The target was a bacterial MoaF-like domain-containing protein, with this sequence: MSMLSMQYAGTLIGREAVIDFPDSKADVRYTPQGQMVWHVVDSLGHVSDGCERLSYLQVSDSLHFLNWIEKTGFTVSQVIDTAQGTVQAFWSFADPASEGGHRSSMFVEGRFRFR

The starting design was a minibinder of 94 residues: GVEPDRALVRRYIRNMEAAARAMEEHPDDPIPSMSPRIVFKSALKFALDAIPESELSEEERAEFRARAERLKERYNGLMEEQRAVREAYDAANQ

Co-folded model of the target and the binder:
């Protein structure tokens, strides 16, 4: 029997962090249950919070690959580099006008730091 | 660096539209998903940064800027509506 699901636990688990995107700031906590609890404030003071169940693979000592699917159908992939303090976030979402399978996508770079 | 082209600017505009549409499809949700807001705000910033540096004509730049500003107004309205939904939810569940 493969134990691959037990090997996805990485060193972000149990930690709190701040991710700064171009026009928003996310406070995040990575729970032992494999969830990301988040609190986001944008530059206009609009607040949202919630919880997402992660698919998480630690690729190296400093590189972490996180994925989740939101109820809106937005999918999110993040590569976090804890040594460089960066996040490369990739979103994919429905776009009926798009020829590419009626989906669109976008990369956003952010900064990452532990609390 | 590399100058933005028309396709890139158009893509940021469409990303804003897609994010706003996702928010509109869940108007009564007091705890909306986080990504549409982040995607909208990021695409707005990218569009506004790219338009003045683009290869576009002045007429095209003005048109894309106007579209971005209309989308910004749409987003702000959606956020106000969503705030009201959240406040009602919190009051009902205290």
């Amino acid at each position: 029997m493969s134990m691959l699901s037990m090997q996805y636990a990485g060193t972000l688990i149990g930690r709190e962090a701040v991710i700064d995107f171009p026009d928003s700031k996310a406070d995040v906590r990575y729970t032992p249950q494999g969830q990301m609890v988040w609190h986001v404030v944008d530059s206009l003071g609009h607040v949202s919070d919630g919880c997402e169940r992660l698919s998480y693979l630690q690729v190296s000592d400093s590189l972490h690959f996180l994925n989740w699917i939101e109820k809106t159908g937005f999918t999110v992939s993040q590569v976090i580099d804890t040594a460089q303090g960066t996040v490369q976030a990739f979103w994919s979402f429905a776009d009926p006008a798009s020829e590419g399978g009626h989906r669109s996508s976008m990369f956003v770079e952010g900064r990452f730091r532990f609390r | 660096g590399v100058e933005p082209d028309r396709a890139l600017v158009r893509r940021y505009i469409r990303n804003m539209e897609a994010a706003a549409r996702a928010m509109e499809e869940h108007p009564d949700d007091p705890i909306p998903s986080m990504s549409p807001r982040i995607v909208f705000k990021s695409a707005l910033k990218f569009a506004l940064d790219a338009i003045p540096e683009s290869e576009l004509s002045e007429e095209e730049r003005a048109e894309f800027r106007a579209r971005a500003e209309r989308l910004k107004e749409r987003y702000n309205g959606l956020m106000e509506e969503q705030r009201a939904v959240r406040e009602a939810y919190d009051a009902a569940n205290q």

The site lay mostly on the target's strands. Binder helix 2 covered a hydrophobic patch that included the target's Phe74, Trp91, Phe93 and Met106. Helix 1 ran past the target's Phe93 and Asp95, and the binder loop that followed met Glu70, Lys71 and Thr72. Helix 3 reached the target's Asp42, His46 and Asp49. Every structure and binding effect described here was predicted by computation, not measured. Each variant was built on the best design so far, the incumbent, and compared with it.

The first variant changed binder alanine 18 to serine, lysine 41 to alanine and asparagine 76 to histidine. On the target, Ala18 had rested against Phe93, Lys41 had formed a salt bridge with Asp23, and Asn76 had grazed Leu44 and His46. It came out ahead in the prediction, and all three substitutions were carried forward. Ser18 added a hydrogen bond to the target's Ala94 backbone, while His76 packed against the target's Leu44 and His46, hydrogen-bonding to the latter. These gains may have outweighed the salt bridge that Ala41 gave up.

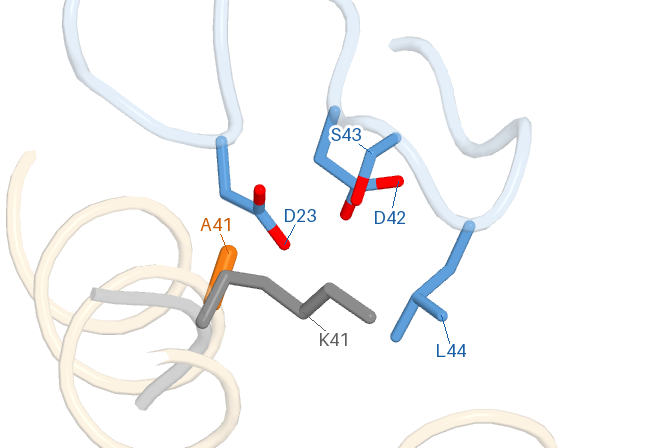
Lysine 41 to alanine near the target's Asp23 and Asp42, with the old side chain gray, the new one orange and target residues blue. Throughout, dashed lines are the polar contacts of just the one model drawn; the text counts only contacts that most of the models share.

Next came serine 18 to glutamine, alanine 22 to leucine and tyrosine 75 to alanine. Ser18 had touched the target's Phe93 and Ala94, Ala22 its Thr72 and Phe74, and Tyr75 its Asp42, Leu44 and His46. The prediction put this variant far behind. Gln18 and Leu22 still found the target's Phe93, but the bond from position 18 to Ala94 was gone and Ala75 made no lasting contact. Losing the tyrosine, which supplied both packing and a hydrogen bond to Asp42, probably contributed.

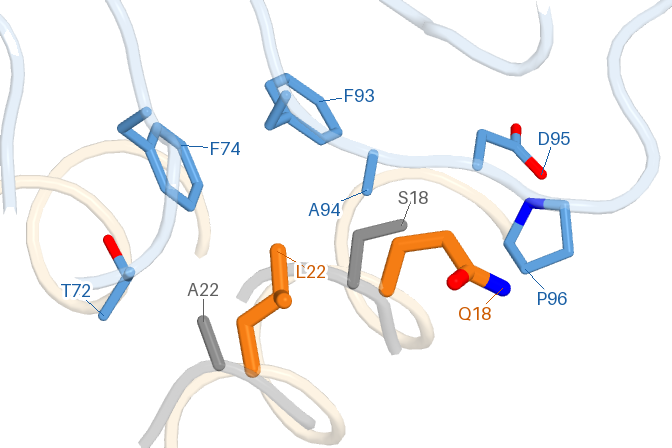
Serine 18 to glutamine and alanine 22 to leucine, with the target's Thr72, Phe74, Phe93 and Ala94.

Another variant combined alanine 22 to asparagine, methionine 34 to asparagine and histidine 76 to asparagine. Ala22 and His76 had the contacts already described, and Met34 had lain against the target's Met36, Trp38 and Glu52, with backbone hydrogen bonds to Glu52 and Glu70. It came out behind. Each asparagine made a hydrogen bond, but position 34 lost its backbone bonds and position 76 its packing. The polar contacts apparently did not make up for the larger side chains.

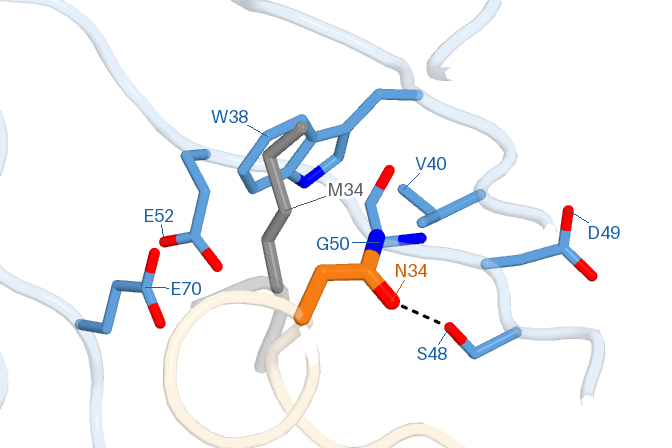
Methionine 34 to asparagine among the target's Trp38, Val40, Ser48, Glu52 and Glu70.

Isoleucine 31 to tryptophan was paired with tyrosine 75 to glutamine. Ile31 had hydrogen-bonded through its backbone to the target's Lys71, and Tyr75 had engaged the target's Asp42, Leu44 and His46. The pair fell far behind in the prediction. Neither new residue held onto the target, the binder shifted, and helix 1 lost contacts with the target's Phe93, Ala94 and Asp95. Either substitution could have dislodged it.

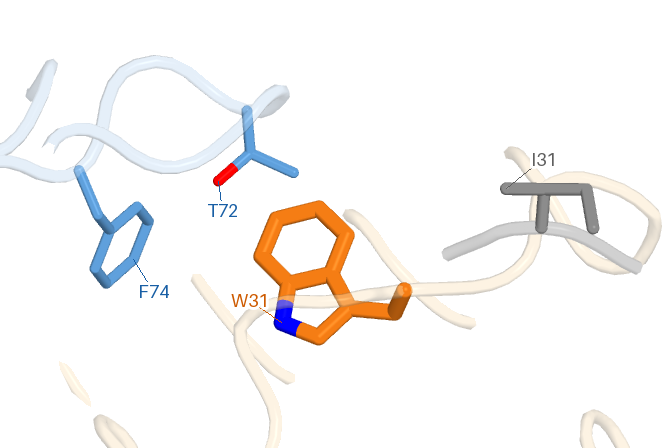
Isoleucine 31 to tryptophan near the target's Thr72 and Phe74, with the old binder overlaid on the new pose.

Alanine 41 to asparagine and arginine 86 to glutamine followed. Ala41 had sat against the target's Asp23, while Arg86 had gripped its Asp49 by a salt bridge and a bond to the backbone. This variant came out far behind. Asn41 still touched Asp23, whereas Gln86 lost hold of the target, making the missing positive charge the likelier cause.

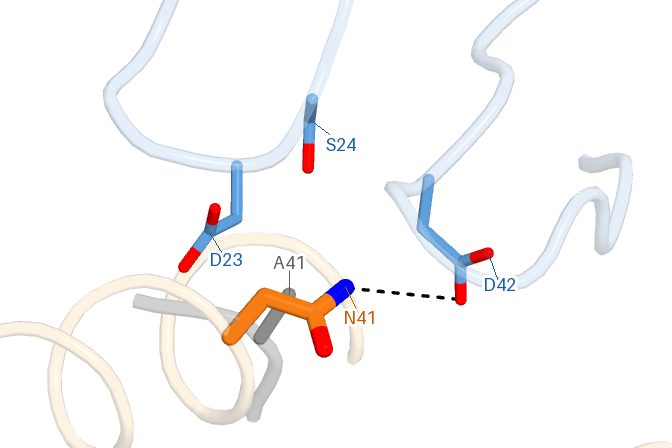
Alanine 41 to asparagine beside the target's Asp23, Ser24 and Asp42.

In the binder's loop, isoleucine 31 to glutamate accompanied serine 33 to valine. Ile31 had bonded to the target's Lys71, and Ser33 to its Glu70 and Thr72. The predicted result was far behind the incumbent. Glu31 kept the backbone bond, but Val33 only packed against Thr72. Valine has no hydroxyl, so the loss of serine's hydrogen bonds was a plausible explanation.

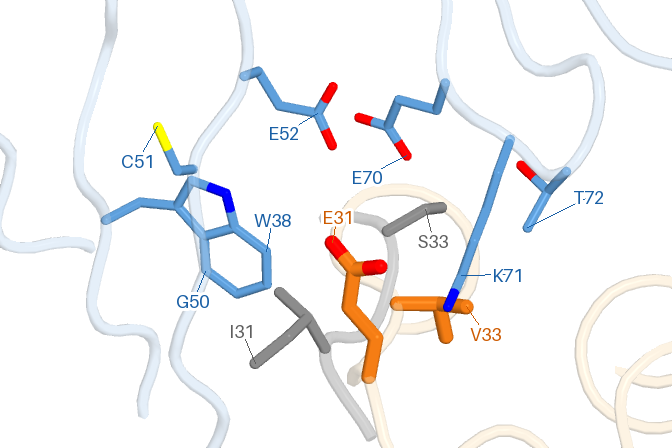
Serine 33 to valine and isoleucine 31 to glutamate, with the target's Glu70, Lys71 and Thr72.

Alanine 43 to isoleucine was then tried with tyrosine 75 to glutamine. Ala43 had only brushed the target's Met106, while Tyr75 had its bond to Asp42 and its neighbouring packing. The variant landed far behind, and the prediction gave no reliable placement of the binder. With no dependable contacts to inspect, crowding at position 43 could not be separated from loss of the tyrosine.

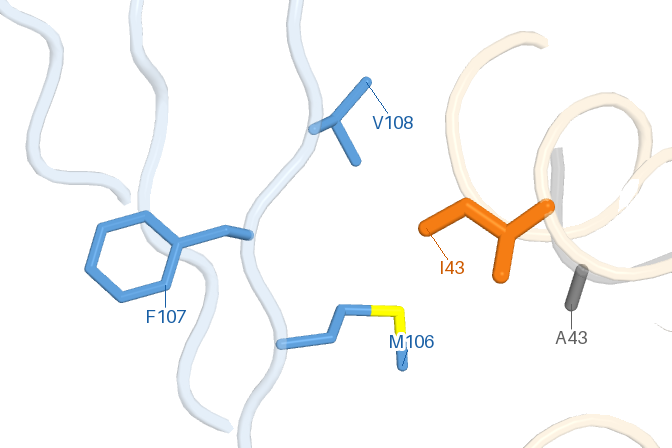
Alanine 43 to isoleucine near the target's Met106, Phe107 and Val108.

The next substitutions were histidine 26 to glutamine and arginine 86 to tyrosine. His26 had leaned on the target's Lys71 and Thr72, and Arg86 had paired with its Asp49. Together they came out far behind. Gln26 hardly reached Thr72, and Tyr86 traded the salt bridge for packing against the target's Val47. Other loop contacts with Lys71 also disappeared, so both regions may have paid a price.

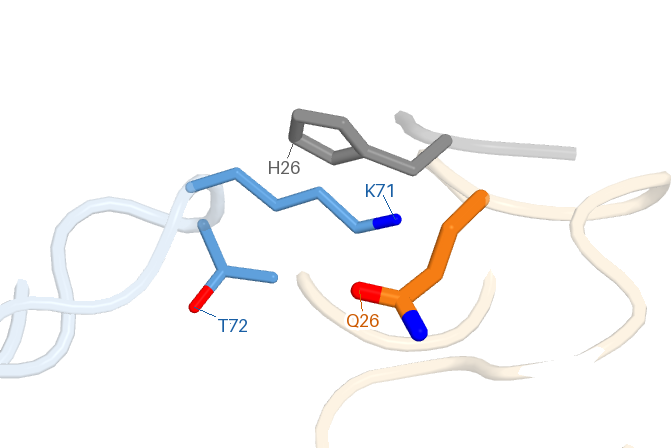
Histidine 26 to glutamine beside the target's Lys71 and Thr72.

On helix 2, serine 42 to aspartate joined alanine 43 to glutamine. Both old residues had lightly touched the target's Met106, and Ser42 also its Asp23 and Val108. In the prediction this variant trailed far behind, with no trustworthy bound arrangement. An acid near Asp23 or extra bulk near Met106 might have been responsible, but there were no contacts to confirm either.

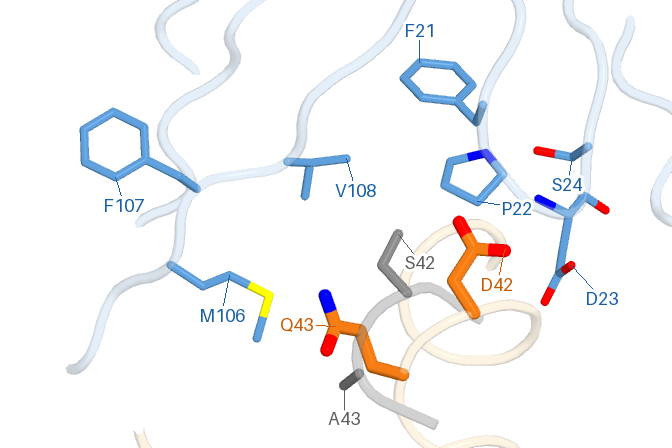
Serine 42 to aspartate and alanine 43 to glutamine, with the target's Pro22, Asp23, Met106 and Val108.

A further variant carried aspartate 29 to glutamine, methionine 34 to valine and arginine 86 to lysine. Asp29 and Arg86 had formed salt bridges with the target's Lys71 and Asp49, respectively, and Met34 had spanned its Met36, Trp38 and Glu52. It came out far behind. Both bridges vanished, and Val34 touched only the target's Trp38 and Val40. Lys86 made no stable contact despite its charge, suggesting that arginine's reach and hydrogen-bonding geometry also mattered.

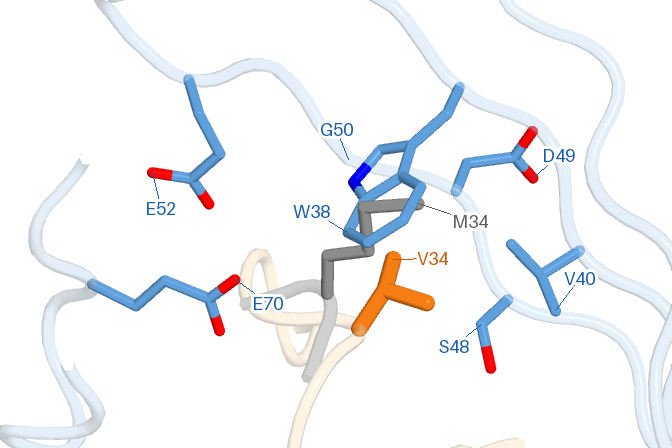
Methionine 34 to valine, with the target's Trp38, Val40, Glu52 and Glu70.

Arginine 14 to serine, aspartate 29 to arginine and methionine 79 to glutamine were tested together. On the target, Arg14 had paired with Asp95, Asp29 with Lys71, and Met79 had packed against His46. The prediction left this variant far behind. Gln79 kept its contact, but Ser14 offered Asp95 only a hydrogen bond and Arg29 lost touch with the target. Giving up the salt bridges, and placing a positive charge near Lys71, probably hurt.

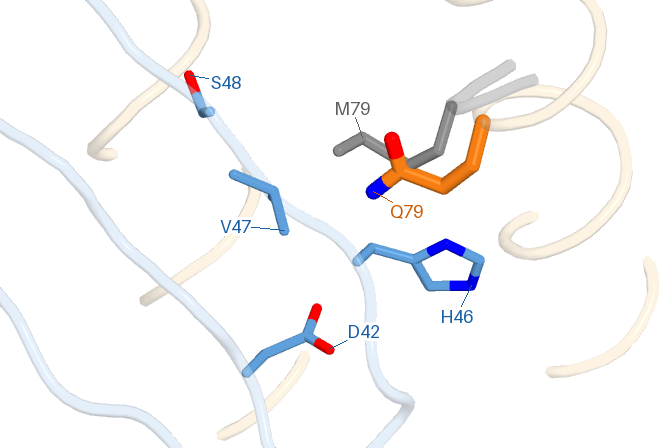
Methionine 79 to glutamine near the target's Asp42, His46 and Val47.

Alanine 22 to glutamine came with phenylalanine 46 to tyrosine. Ala22 had fitted against the target's Thr72 and Phe74, and Phe46 against its Pro22, Met106 and Val108. This pair came out behind. Both positions kept their packing, and Tyr46 even bonded to the target's Glu109 backbone. Their own contacts did not explain the result, although the binder's loop lost some packing nearby.

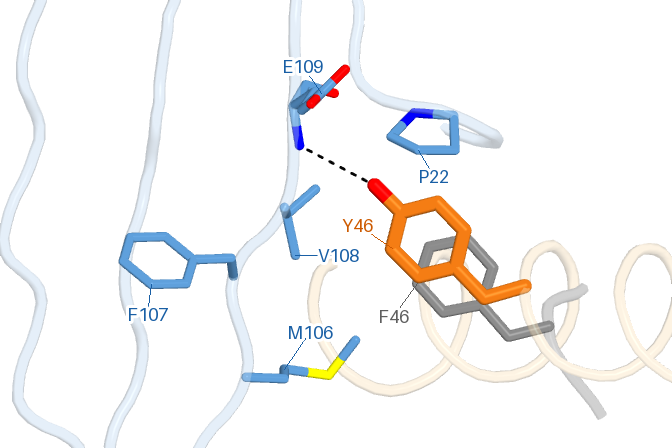
Phenylalanine 46 to tyrosine, with the target's Pro22, Met106, Val108 and Glu109.

Then came proline 36 to glutamate and tyrosine 75 to glutamate. Pro36 had rested on the target's Thr72 and Phe74, and Tyr75 had bonded to its Asp42. The variant finished far behind, and its predicted position on the target was unreliable. Acids would plausibly suit neither location, since one faced an aromatic ring and the other an aspartate.

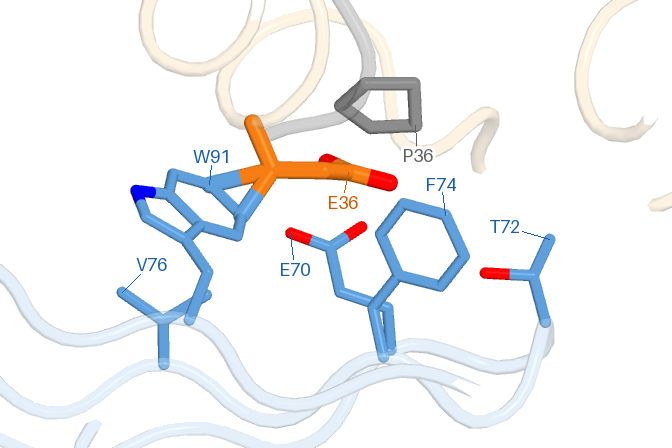
Proline 36 to glutamate near the target's Glu70, Thr72, Phe74 and Trp91.

Isoleucine 31 to phenylalanine was combined with arginine 37 to glutamine. Ile31 had made its backbone bond to the target's Lys71, while Arg37 had packed on the target's Trp38 and Ser48 and bonded to Ser48. The prediction placed this variant ahead, and it became the incumbent. Phe31 simply kept the backbone bond. Gln37 kept the bond to Ser48, added bonds to the target's Asp42 and His46 backbone, and packed against its Val40. The compact amide, which can both donate and accept hydrogen bonds, seemed the likelier contributor, though it was not tested alone.

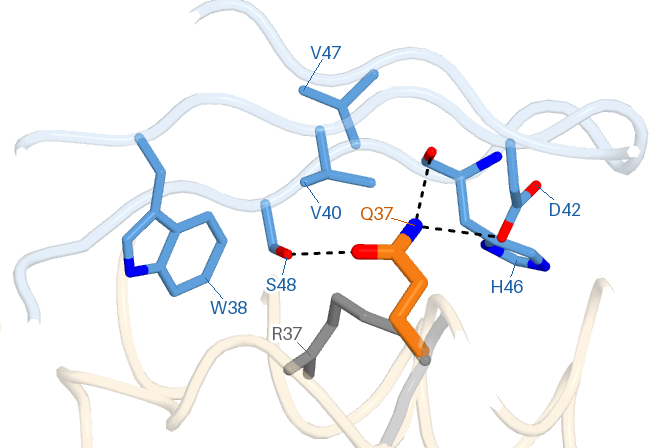
Arginine 37 to glutamine among the target's Trp38, Val40, Asp42, His46 and Ser48.

On helix 3, the substitutions were arginine 83 to leucine and arginine 86 to leucine. Arg83 had skimmed the target's Val47, and Arg86 had held its Asp49. This variant came out behind the new incumbent. Neither leucine stayed in contact with the target, again pointing to the Asp49 salt bridge as the probable loss.

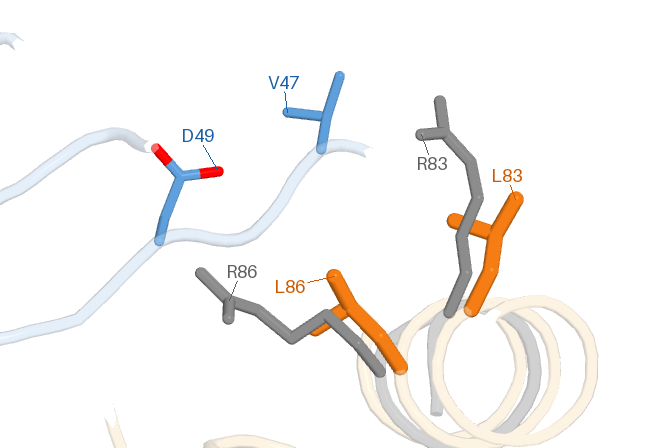
Arginine 83 to leucine and arginine 86 to leucine, with the target's Val47 and Asp49.

Proline 32 to leucine, lysine 72 to phenylalanine and methionine 79 to phenylalanine came next. Pro32 had made glancing contacts around the target's Trp38 and Ser48, Lys72 had touched its Leu44, and Met79 its His46. The combination fell behind in the prediction. Leu32 packed on Ser48, Phe72 on Leu44, and Phe79 on His46 and Val47, yet binder Phe31, Ser33 and Met34 each lost hydrogen bonding to the target. Removing the rigid proline may have unsettled the loop.

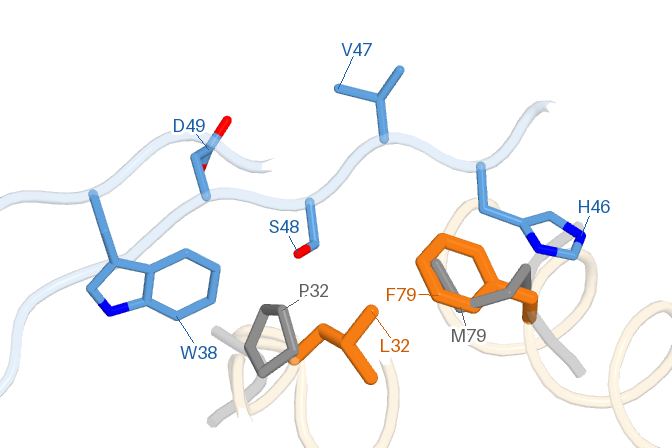
Proline 32 to leucine and methionine 79 to phenylalanine, with the target's Trp38, His46, Val47 and Ser48.

Another variant changed binder arginine 14 to lysine, proline 36 to alanine and leucine 44 to proline. Arg14 had met the target's Asp95 and Ala97, Pro36 its Thr72 and Phe74, and binder Leu44 the target's own Leu44. It came out far behind. Lys14 preserved the salt bridge, but Ala36 no longer touched Thr72 and Pro44 lost contact. A proline within helix 2, unable to donate a backbone hydrogen bond, may have distorted it.

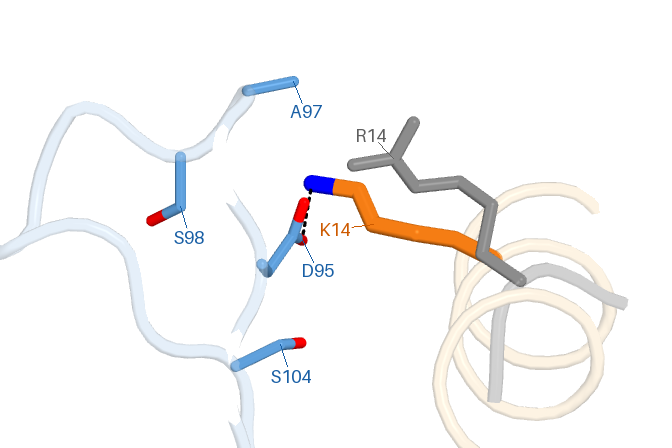
Arginine 14 to lysine beside the target's Asp95, Ala97 and Ser98.

The best design overall carried alanine 18 to serine, isoleucine 31 to phenylalanine, arginine 37 to glutamine, lysine 41 to alanine and asparagine 76 to histidine. It came out far ahead of the start in the prediction, with a confidently modelled interface. Its sequence was: GVEPDRALVRRYIRNMESAARAMEEHPDDPFPSMSPQIVFASALKFALDAIPESELSEEERAEFRARAERLKERYHGLMEEQRAVREAYDAANQ

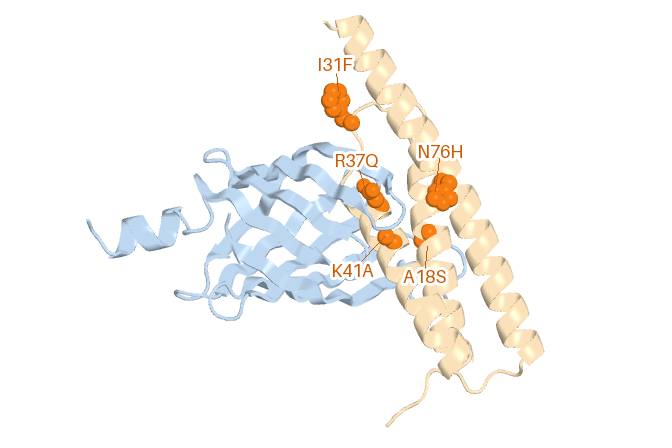
The whole final complex, with the target pale blue, the binder pale orange and side chains that differ from the start as orange spheres.

Because substitutions always came in groups, the lessons for single positions remained inferences. The predictions favored a nonpolar core, with binder Pro36, Ile38, Val39 and Phe46 covering the target's aromatic patch and Met106, and the long Met34 against its Trp38. Around that core they favored well-placed hydrogen bonds: binder Ser33 and Ser35 to the target's Glu70, Ser18 to Ala94, Gln37 to Asp42 and Ser48, and His76 to His46. They also favored complementary charges, with binder Arg14 opposite the target's Asp95, Asp29 opposite Lys71 and Arg86 opposite Asp49.

Every variant that replaced binder Tyr75 or Arg86 came out behind, so the predictions favored keeping both. They also argued against enlarging binder Ala22 or Ala43, putting acids at positions 36 or 42, placing a proline at 44, or adding hydrophobic bulk at the expense of the loop's hydrogen bonds.